Changing an antibody Fv against a DUF4258 domain-containing protein

The starting design is an antibody Fv that sits across the N-terminus, a helix and nearby strands of a DUF4258 domain-containing protein from Desulfonatronovibrionaceae. All structures and outcomes here are computational predictions, so the effects on binding are plausible estimates, not measured results.

Target: MSPKPVTIIPIARKKLSQRGVDESMVFETIQEPDQLVEGTKGRAVAQRKYFFDDTIYLLRVVYEEEDNQLTVITGYFTSQVSRYWEEQQHED

Starting design: VH: QVQLVESGGGVVQPGRSLRLSCAASGFTLSEYSMHWVRQAPGKGLEWVAVIRRFGGTKYYADSVKGRFTISRDNSKNTLYLQMNSLRAEDTAVYYCARKSPPSEYSVNGLDIWGQGTMVTVSS VL: DIQMTQSPSTLSASVGDRVTITCRASQSIYDLLAWYQQKPGKAPKLLIYKASNLQSGVPLRFSGSGSGTEFTLTISSLQPDDFATYYCQQNLPYTTFGQGTKVEIK

The two are predicted to dock like this:
Amino acid sequence: MSPKPVTIIPIARKKLSQRGVDESMVFETIQEPDQLVEGTKGRAVAQRKYFFDDTIYLLRVVYEEEDNQLTVITGYFTSQVSRYWEEQQHED
Amino acid sequence: QVQLVESGGGVVQPGRSLRLSCAASGFTLSEYSMHWVRQAPGKGLEWVAVIRRFGGTKYYADSVKGRFTISRDNSKNTLYLQMNSLRAEDTAVYYCARKSPPSEYSVNGLDIWGQGTMVTVSS
Amino acid sequence: DIQMTQSPSTLSASVGDRVTITCRASQSIYDLLAWYQQKPGKAPKLLIYKASNLQSGVPLRFSGSGSGTEFTLTISSLQPDDFATYYCQQNLPYTTFGQGTKVEIK
């Protein structure tokens, strides 16, 4: 499986900047998510735990998947990890 | 001590199968993205596969896609690489490696490597 | 498809020399770049993560710099233990290594 290129559209870039979310963390989260979950309106959410100042935060990156690319819609950190974290059983 | 130990390498004929194991100690394997990286004799490093942490999605290099399967057994804290339809160009030392998550360790590289296990595919 | 190109492929140097190795990505990878050292018969060892951060236990003579598409690894004063092959690696999209730079004694 070949990864799709990731595009951050100008409006998303503005939102990320306003929220203090590094674009490098957005790319890291899409490429190495802890979980991929279904969002609303056909969007997907890549989410990854980060550790800042003794607190675990969840970076949630909302994106749309197309045939040839992934388009970032928005991203944000939340300390409410348990609200969004899905307990999963995966075959290994 | 944090350690990875590969095993299962050997000499096999083309078209045959081989399963590599990578036993982890000193950490919980399922909490990390785990990789296989290979190195043909006298050549550079070539990434092979990843299984992402927390029951994660698997990805493969194009050169092995459809032939190799990465997996792990969390109860044995062991990573596997099932190699089917082996070819001469698969001859290499195979390393398993741990990717440290930046949020927990402030590291985004492959911070722990095993010693490697040699796979030779020849007639 | 991100390609990683290292230069030079081989470098001859003397103990005490300042050594610089360059890694270029075909598109921006931000600071998501690592450097590894590998000696013959041994596994690679992580030196630098996130372009410029020294891994624990790595001598201070090693440093990394750069962001976007161009990165450098510098050894300020080459020591006998530093004759090895060095690889860069990027995370975008997954994992791609440079072809390696062999540092040899002059």

Numbering is sequential along each chain. H: and L: mark the binder's heavy and light chains, and unprefixed residues belong to the target. H:Lys99 and H:Arg53 form salt bridges with Glu32 and Asp34, while L:Tyr30 lies against the helix at Glu23, Ser24 and Phe27. Each variant is built on the best design so far, the incumbent, and compared with it.

H:F54K, in CDR-H2, is inferior by the score. H:Phe54 rests against Asp34 and Trp85, whereas the lysine variant has no reliable placement on the target. A possible charge pair with Asp34 apparently cannot replace the ring's broad surface.

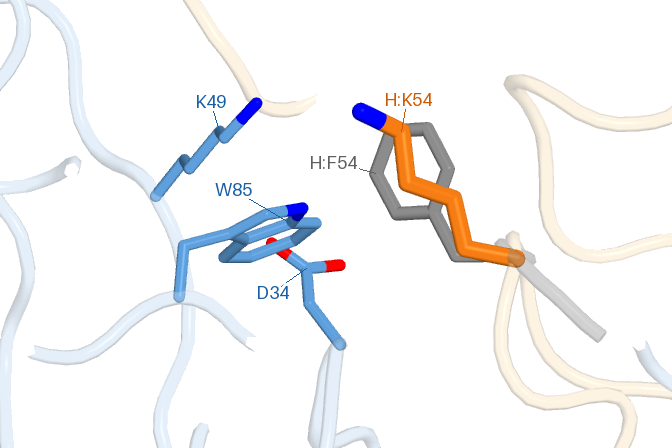
H:F54K near Asp34, Lys49 and Trp85, with the variant laid onto the earlier pose (old side chain gray, new orange, target blue). Dashes in these pictures mark polar contacts in a single prediction; only those that persist from model to model count as bonds in the text.

L:N91Q, in CDR-L3, also scores as inferior. L:Asn91 has no stable contact with the target, yet one extra methylene leaves the pose uncertain. The contacts do not explain this, though the asparagine may help shape the loop.

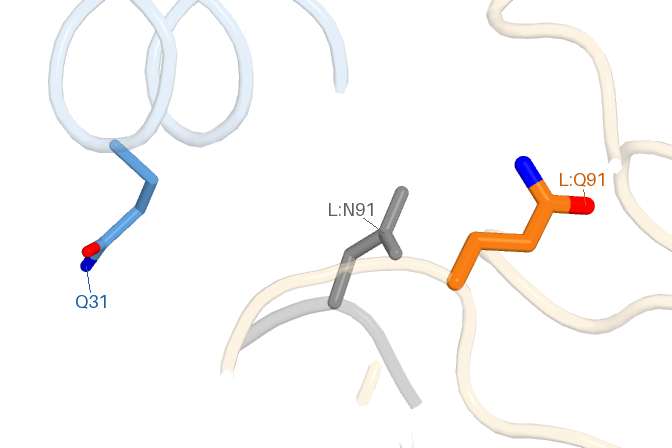
L:N91Q beside Gln31.

Pairing H:P102L in CDR-H3 with L:N91K gives an inferior score. H:Pro102 lies against Arg48 in the incumbent, but this variant cannot be placed with confidence. Either the loss of proline's rigidity or the new charge could be responsible.

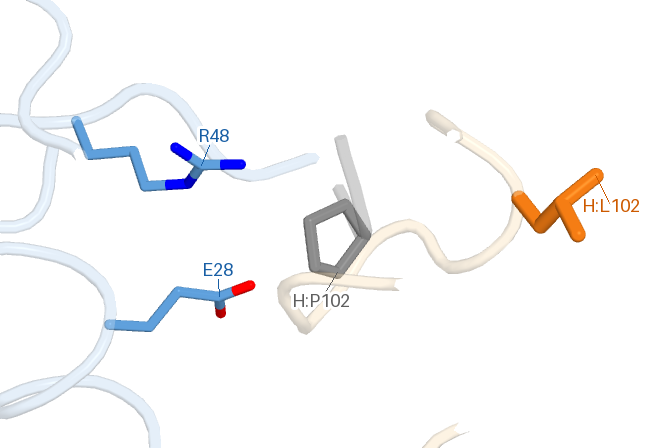
H:P102L near Glu28 and Arg48, with the variant laid onto the earlier pose.

H:P102V with L:Y94R is likewise inferior. The original residues touch Arg48 and Pro3, respectively, and no dependable pose emerges without them. Arginine may be a poor partner for the nonpolar ring of Pro3, but its effect cannot be separated from the valine's.

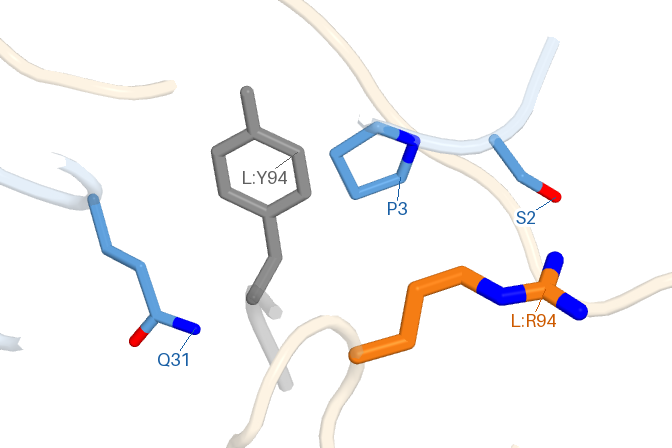
L:Y94R near Ser2, Pro3 and Gln31.

L:Y94F alone scores about level with the incumbent and is not kept. Phenylalanine retains the Pro3 contact and also reaches Met1, suggesting that the tyrosine hydroxyl contributes little here.

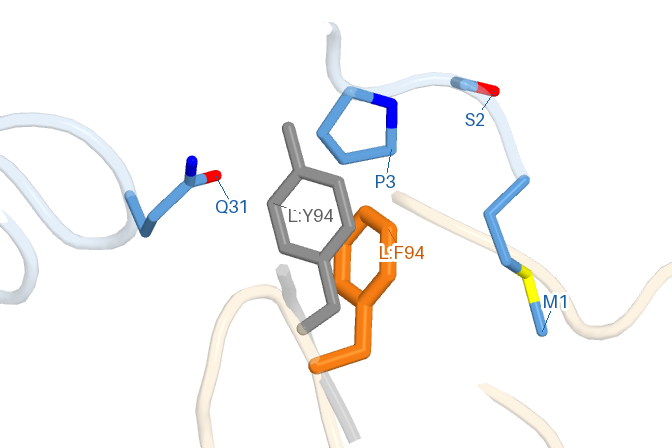
L:Y94F with Met1, Ser2, Pro3 and Gln31.

By the score, L:L92Y is inferior. L:Leu92 in CDR-L3 nestles against Gln31, and with tyrosine the binding arrangement becomes uncertain. The larger, stiffer side chain may not fit beside the helix.

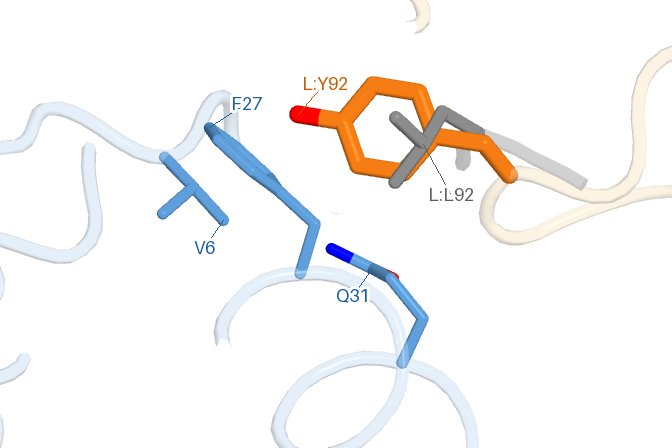
L:L92Y near Val6, Phe27 and Gln31.

The combination of L:Y30F, L:L32F and L:P93I comes out inferior. In CDR-L1, L:Tyr30 hydrogen-bonds to Glu23 and L:Leu32 touches Ser24, while L:Pro93 in CDR-L3 meets Pro3 and Gln31. The variant loses a hydroxyl, gains bulk and frees the backbone all at once, and the model finds no convincing pose for it.

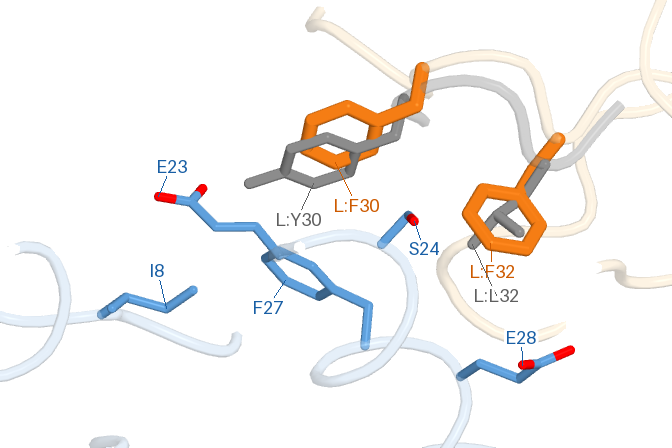
L:Y30F and L:L32F near Ile8, Glu23, Ser24, Phe27 and Glu28.

H:G55Q, H:P101D and H:S103N together are inferior by the score. H:Gly55 only grazes His90, H:Ser103 brushes Tyr50 and Phe51, and H:Pro101 has no lasting contact. Such light contacts do not explain why the pose becomes unreliable, so altered loop shape is one possibility.

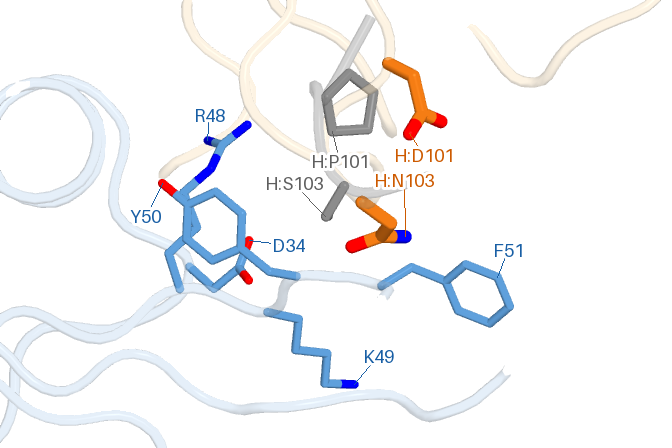
H:S103N and H:P101D near Asp34, Arg48, Lys49, Tyr50 and Phe51.

H:G55K, L:D31N and L:P93Y together are superior by the score, and all three enter the incumbent. L:Tyr93 trades the proline's contacts with Pro3 and Gln31 for packing on Pro5 and a hydrogen bond to the Val6 backbone. H:Lys55 just reaches Glu91 and Asp92, and L:Asn31 skims Ser24 as the aspartate did. These last two changes make the binder more positive, which plausibly suits the acidic surroundings.

Elsewhere, H:Phe54 gains Pro33 and Leu36 and L:Lys50 forms a salt bridge with Glu28, while H:Arg52 stops packing on Glu32 and L:Leu92 on Gln31. No single change can take the credit.

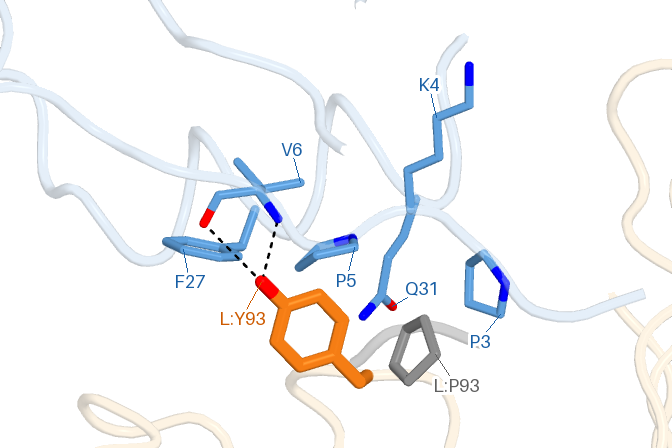
L:P93Y with Pro3, Lys4, Pro5, Val6, Phe27 and Gln31.

H:P102Y, L:Y93S and L:Y94L leave the score essentially unchanged, so the incumbent stays. H:Tyr102 only brushes Arg48 and Lys49, where proline had packing and a backbone hydrogen bond with Arg48. L:Ser93 gives up Pro5 and Val6 and hardly reaches Gln31, while L:Leu94 settles on Pro3 in place of a faint Gln31 contact. Gains and losses may cancel, but neither H:Pro102 nor L:Tyr93 seems indispensable.

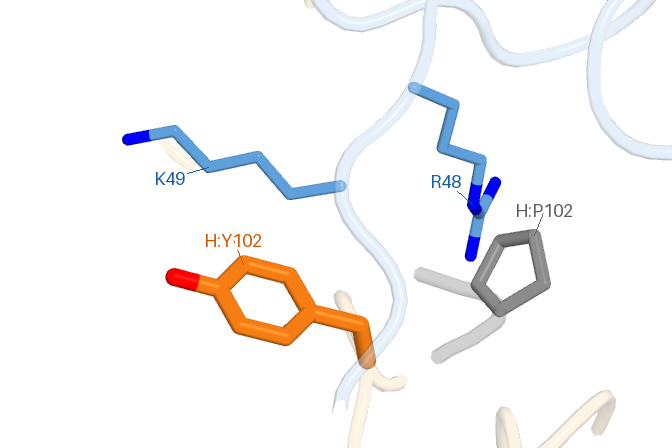
H:P102Y near Arg48 and Lys49, with the old binder laid onto the new pose.

H:N108V, in CDR-H3, roughly ties with the incumbent and is set aside. Valine cannot make the asparagine's hydrogen bond to Glu28, and H:Glu104 also loses its contact with Phe51. Neither interaction appears to carry much weight.

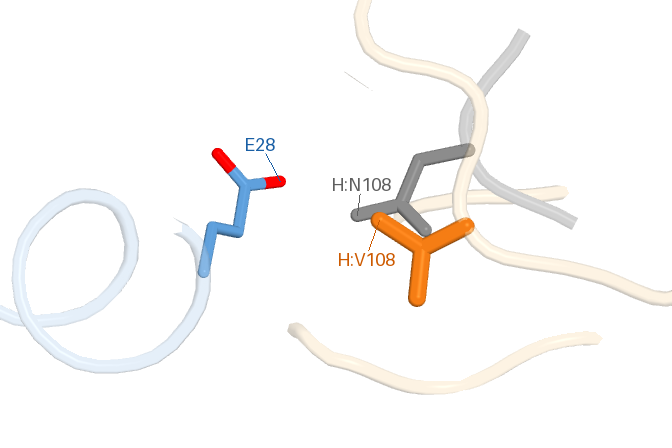
H:N108V beside Glu28.

With H:K55R and H:S103P the score is superior, and both are carried forward. H:Pro103 packs against Arg48, where the serine by now has no consistent contact, and it may also stiffen CDR-H3. H:Arg55 stays peripheral, grazing Leu36 instead of Glu91 and Asp92. The proline offers the clearer structural explanation, but neither change is tested alone.

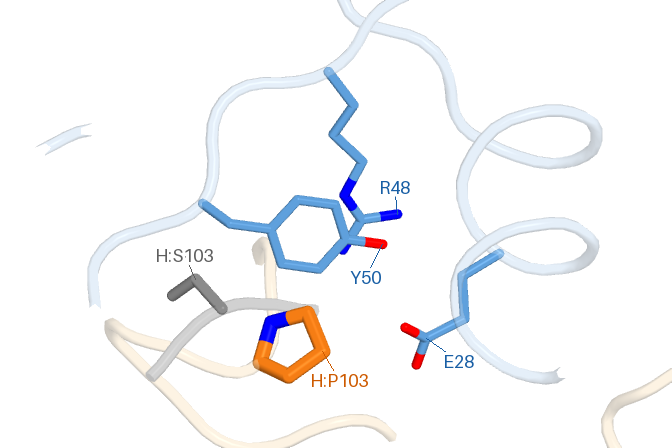
H:S103P near Glu28, Arg48 and Tyr50.

L:Y30F on its own is inferior by the score. The ring still meets Glu23 and Phe27, but the hydrogen bond to Glu23 and the Ser24 contact disappear, as does a distant bond from framework H:Lys65 to Ser2. Since only the hydroxyl is removed, it probably helps anchor CDR-L1 on the helix.

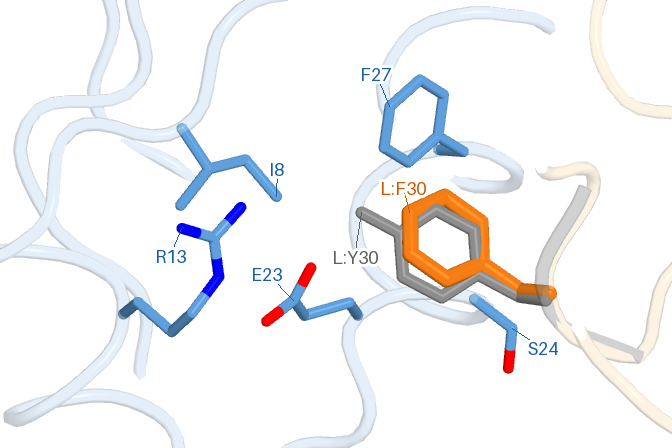
L:Y30F with Ile8, Arg13, Glu23, Ser24 and Phe27.

H:F54Y, H:Y59S and H:P103I make an inferior variant. H:Tyr54 keeps the packing from Pro33 through Leu36 and adds a hydrogen bond to the Leu36 backbone, while H:Ile103 meets Lys49 instead of Arg48. H:Ser106 gains Glu28 and Tyr50, and L:Tyr94 gains Ser2. However, serine at H:59 in CDR-H2 loses the tyrosine's whole contact with Met1, Ser2 and Pro3. That loss may outweigh the gains, although it is not isolated.

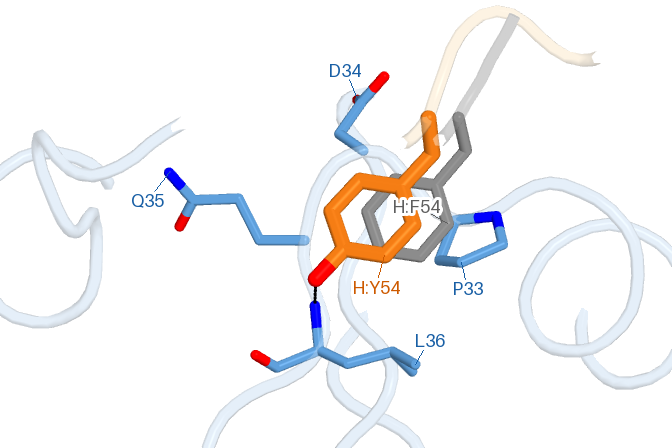
H:F54Y along Pro33, Asp34, Gln35 and Leu36.

H:E31D, in CDR-H1, makes no real difference to the score and is not adopted. Neither side chain engages the target steadily, and the charge is the same.

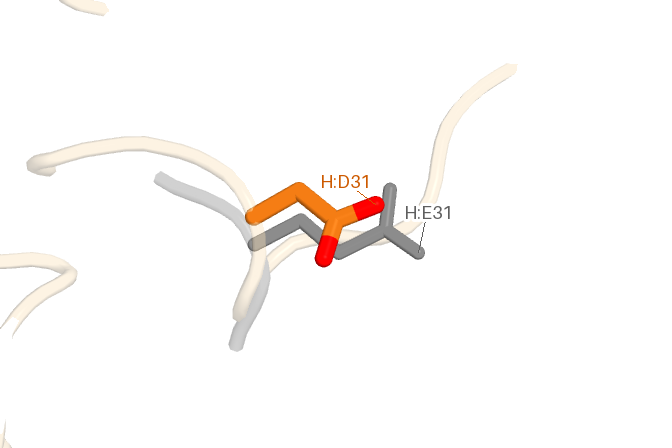
H:E31D, with no target residue close enough to draw.

L:Y94T is far superior by the score and becomes the incumbent. Threonine keeps the Pro3 contact but gives up the tyrosine's packing and backbone hydrogen bond with Gln31, and H:Lys65 stops packing on Met1. These losses do not explain the gain. A small, branched side chain may let CDR-L3 settle better, which would fit the lack of improvement in variants carrying the larger phenylalanine, leucine or arginine.

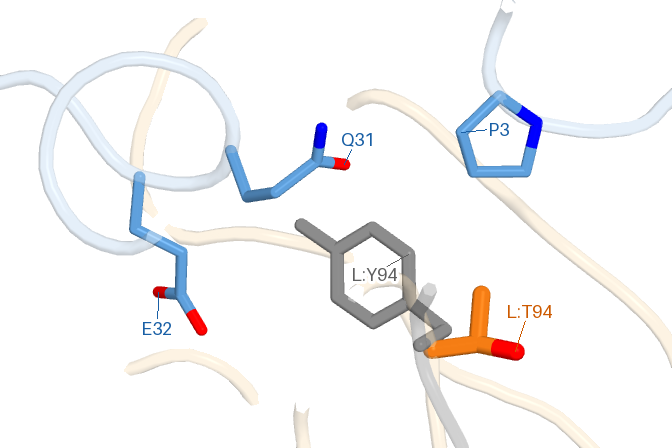
L:Y94T with Pro3, Gln31 and Glu32.

This variant is the best overall, far superior to the start by the score and with a confidently predicted interface. It differs from the start by H:G55R, H:S103P, L:D31N, L:P93Y and L:Y94T.

Final design: VH: QVQLVESGGGVVQPGRSLRLSCAASGFTLSEYSMHWVRQAPGKGLEWVAVIRRFRGTKYYADSVKGRFTISRDNSKNTLYLQMNSLRAEDTAVYYCARKSPPPEYSVNGLDIWGQGTMVTVSS VL: DIQMTQSPSTLSASVGDRVTITCRASQSIYNLLAWYQQKPGKAPKLLIYKASNLQSGVPLRFSGSGSGTEFTLTISSLQPDDFATYYCQQNLYTTTFGQGTKVEIK

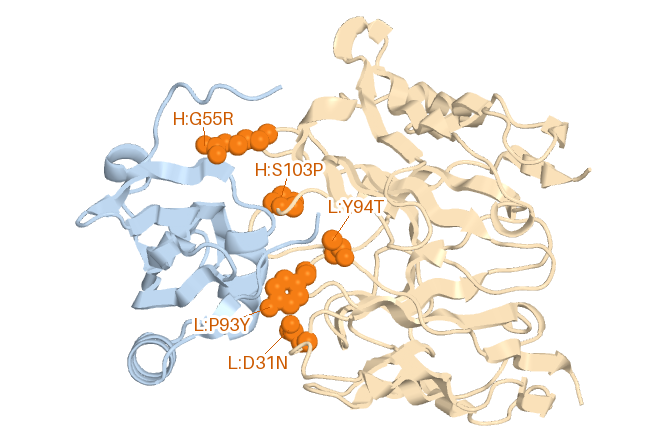
The final complex, with the target pale blue, the binder pale orange and side chains that differ from the start as orange spheres.

The predictions favor a binder that meets this target's acidic residues with positive charges and hydrogen bonds. In the final model, H:Lys99 pairs with Glu32, H:Arg53 with Asp34, H:Arg55 with Glu91 and L:Lys50 with Glu28, while H:Arg52 bonds to Gln31 and L:Asn31 to Ser24. Aromatic rings supply much of the packing: H:Phe54 along Pro33 to Leu36, H:Tyr59 over the N-terminus, L:Tyr93 against Pro3, Pro5, Val6 and Phe27, and L:Tyr30 on the helix with its hydroxyl bonded to Glu23.

The clearest single preference is for threonine over tyrosine at L:94, beside Pro3. Proline at H:103 is also favored, though only as part of a pair. The changes to avoid, as modelled, are lysine at H:54, phenylalanine at L:30, a longer side chain at L:91 and tyrosine in place of L:Leu92. Extra hydrogen bonds alone are a poor guide, since the largest predicted gain comes from a change that gives one up.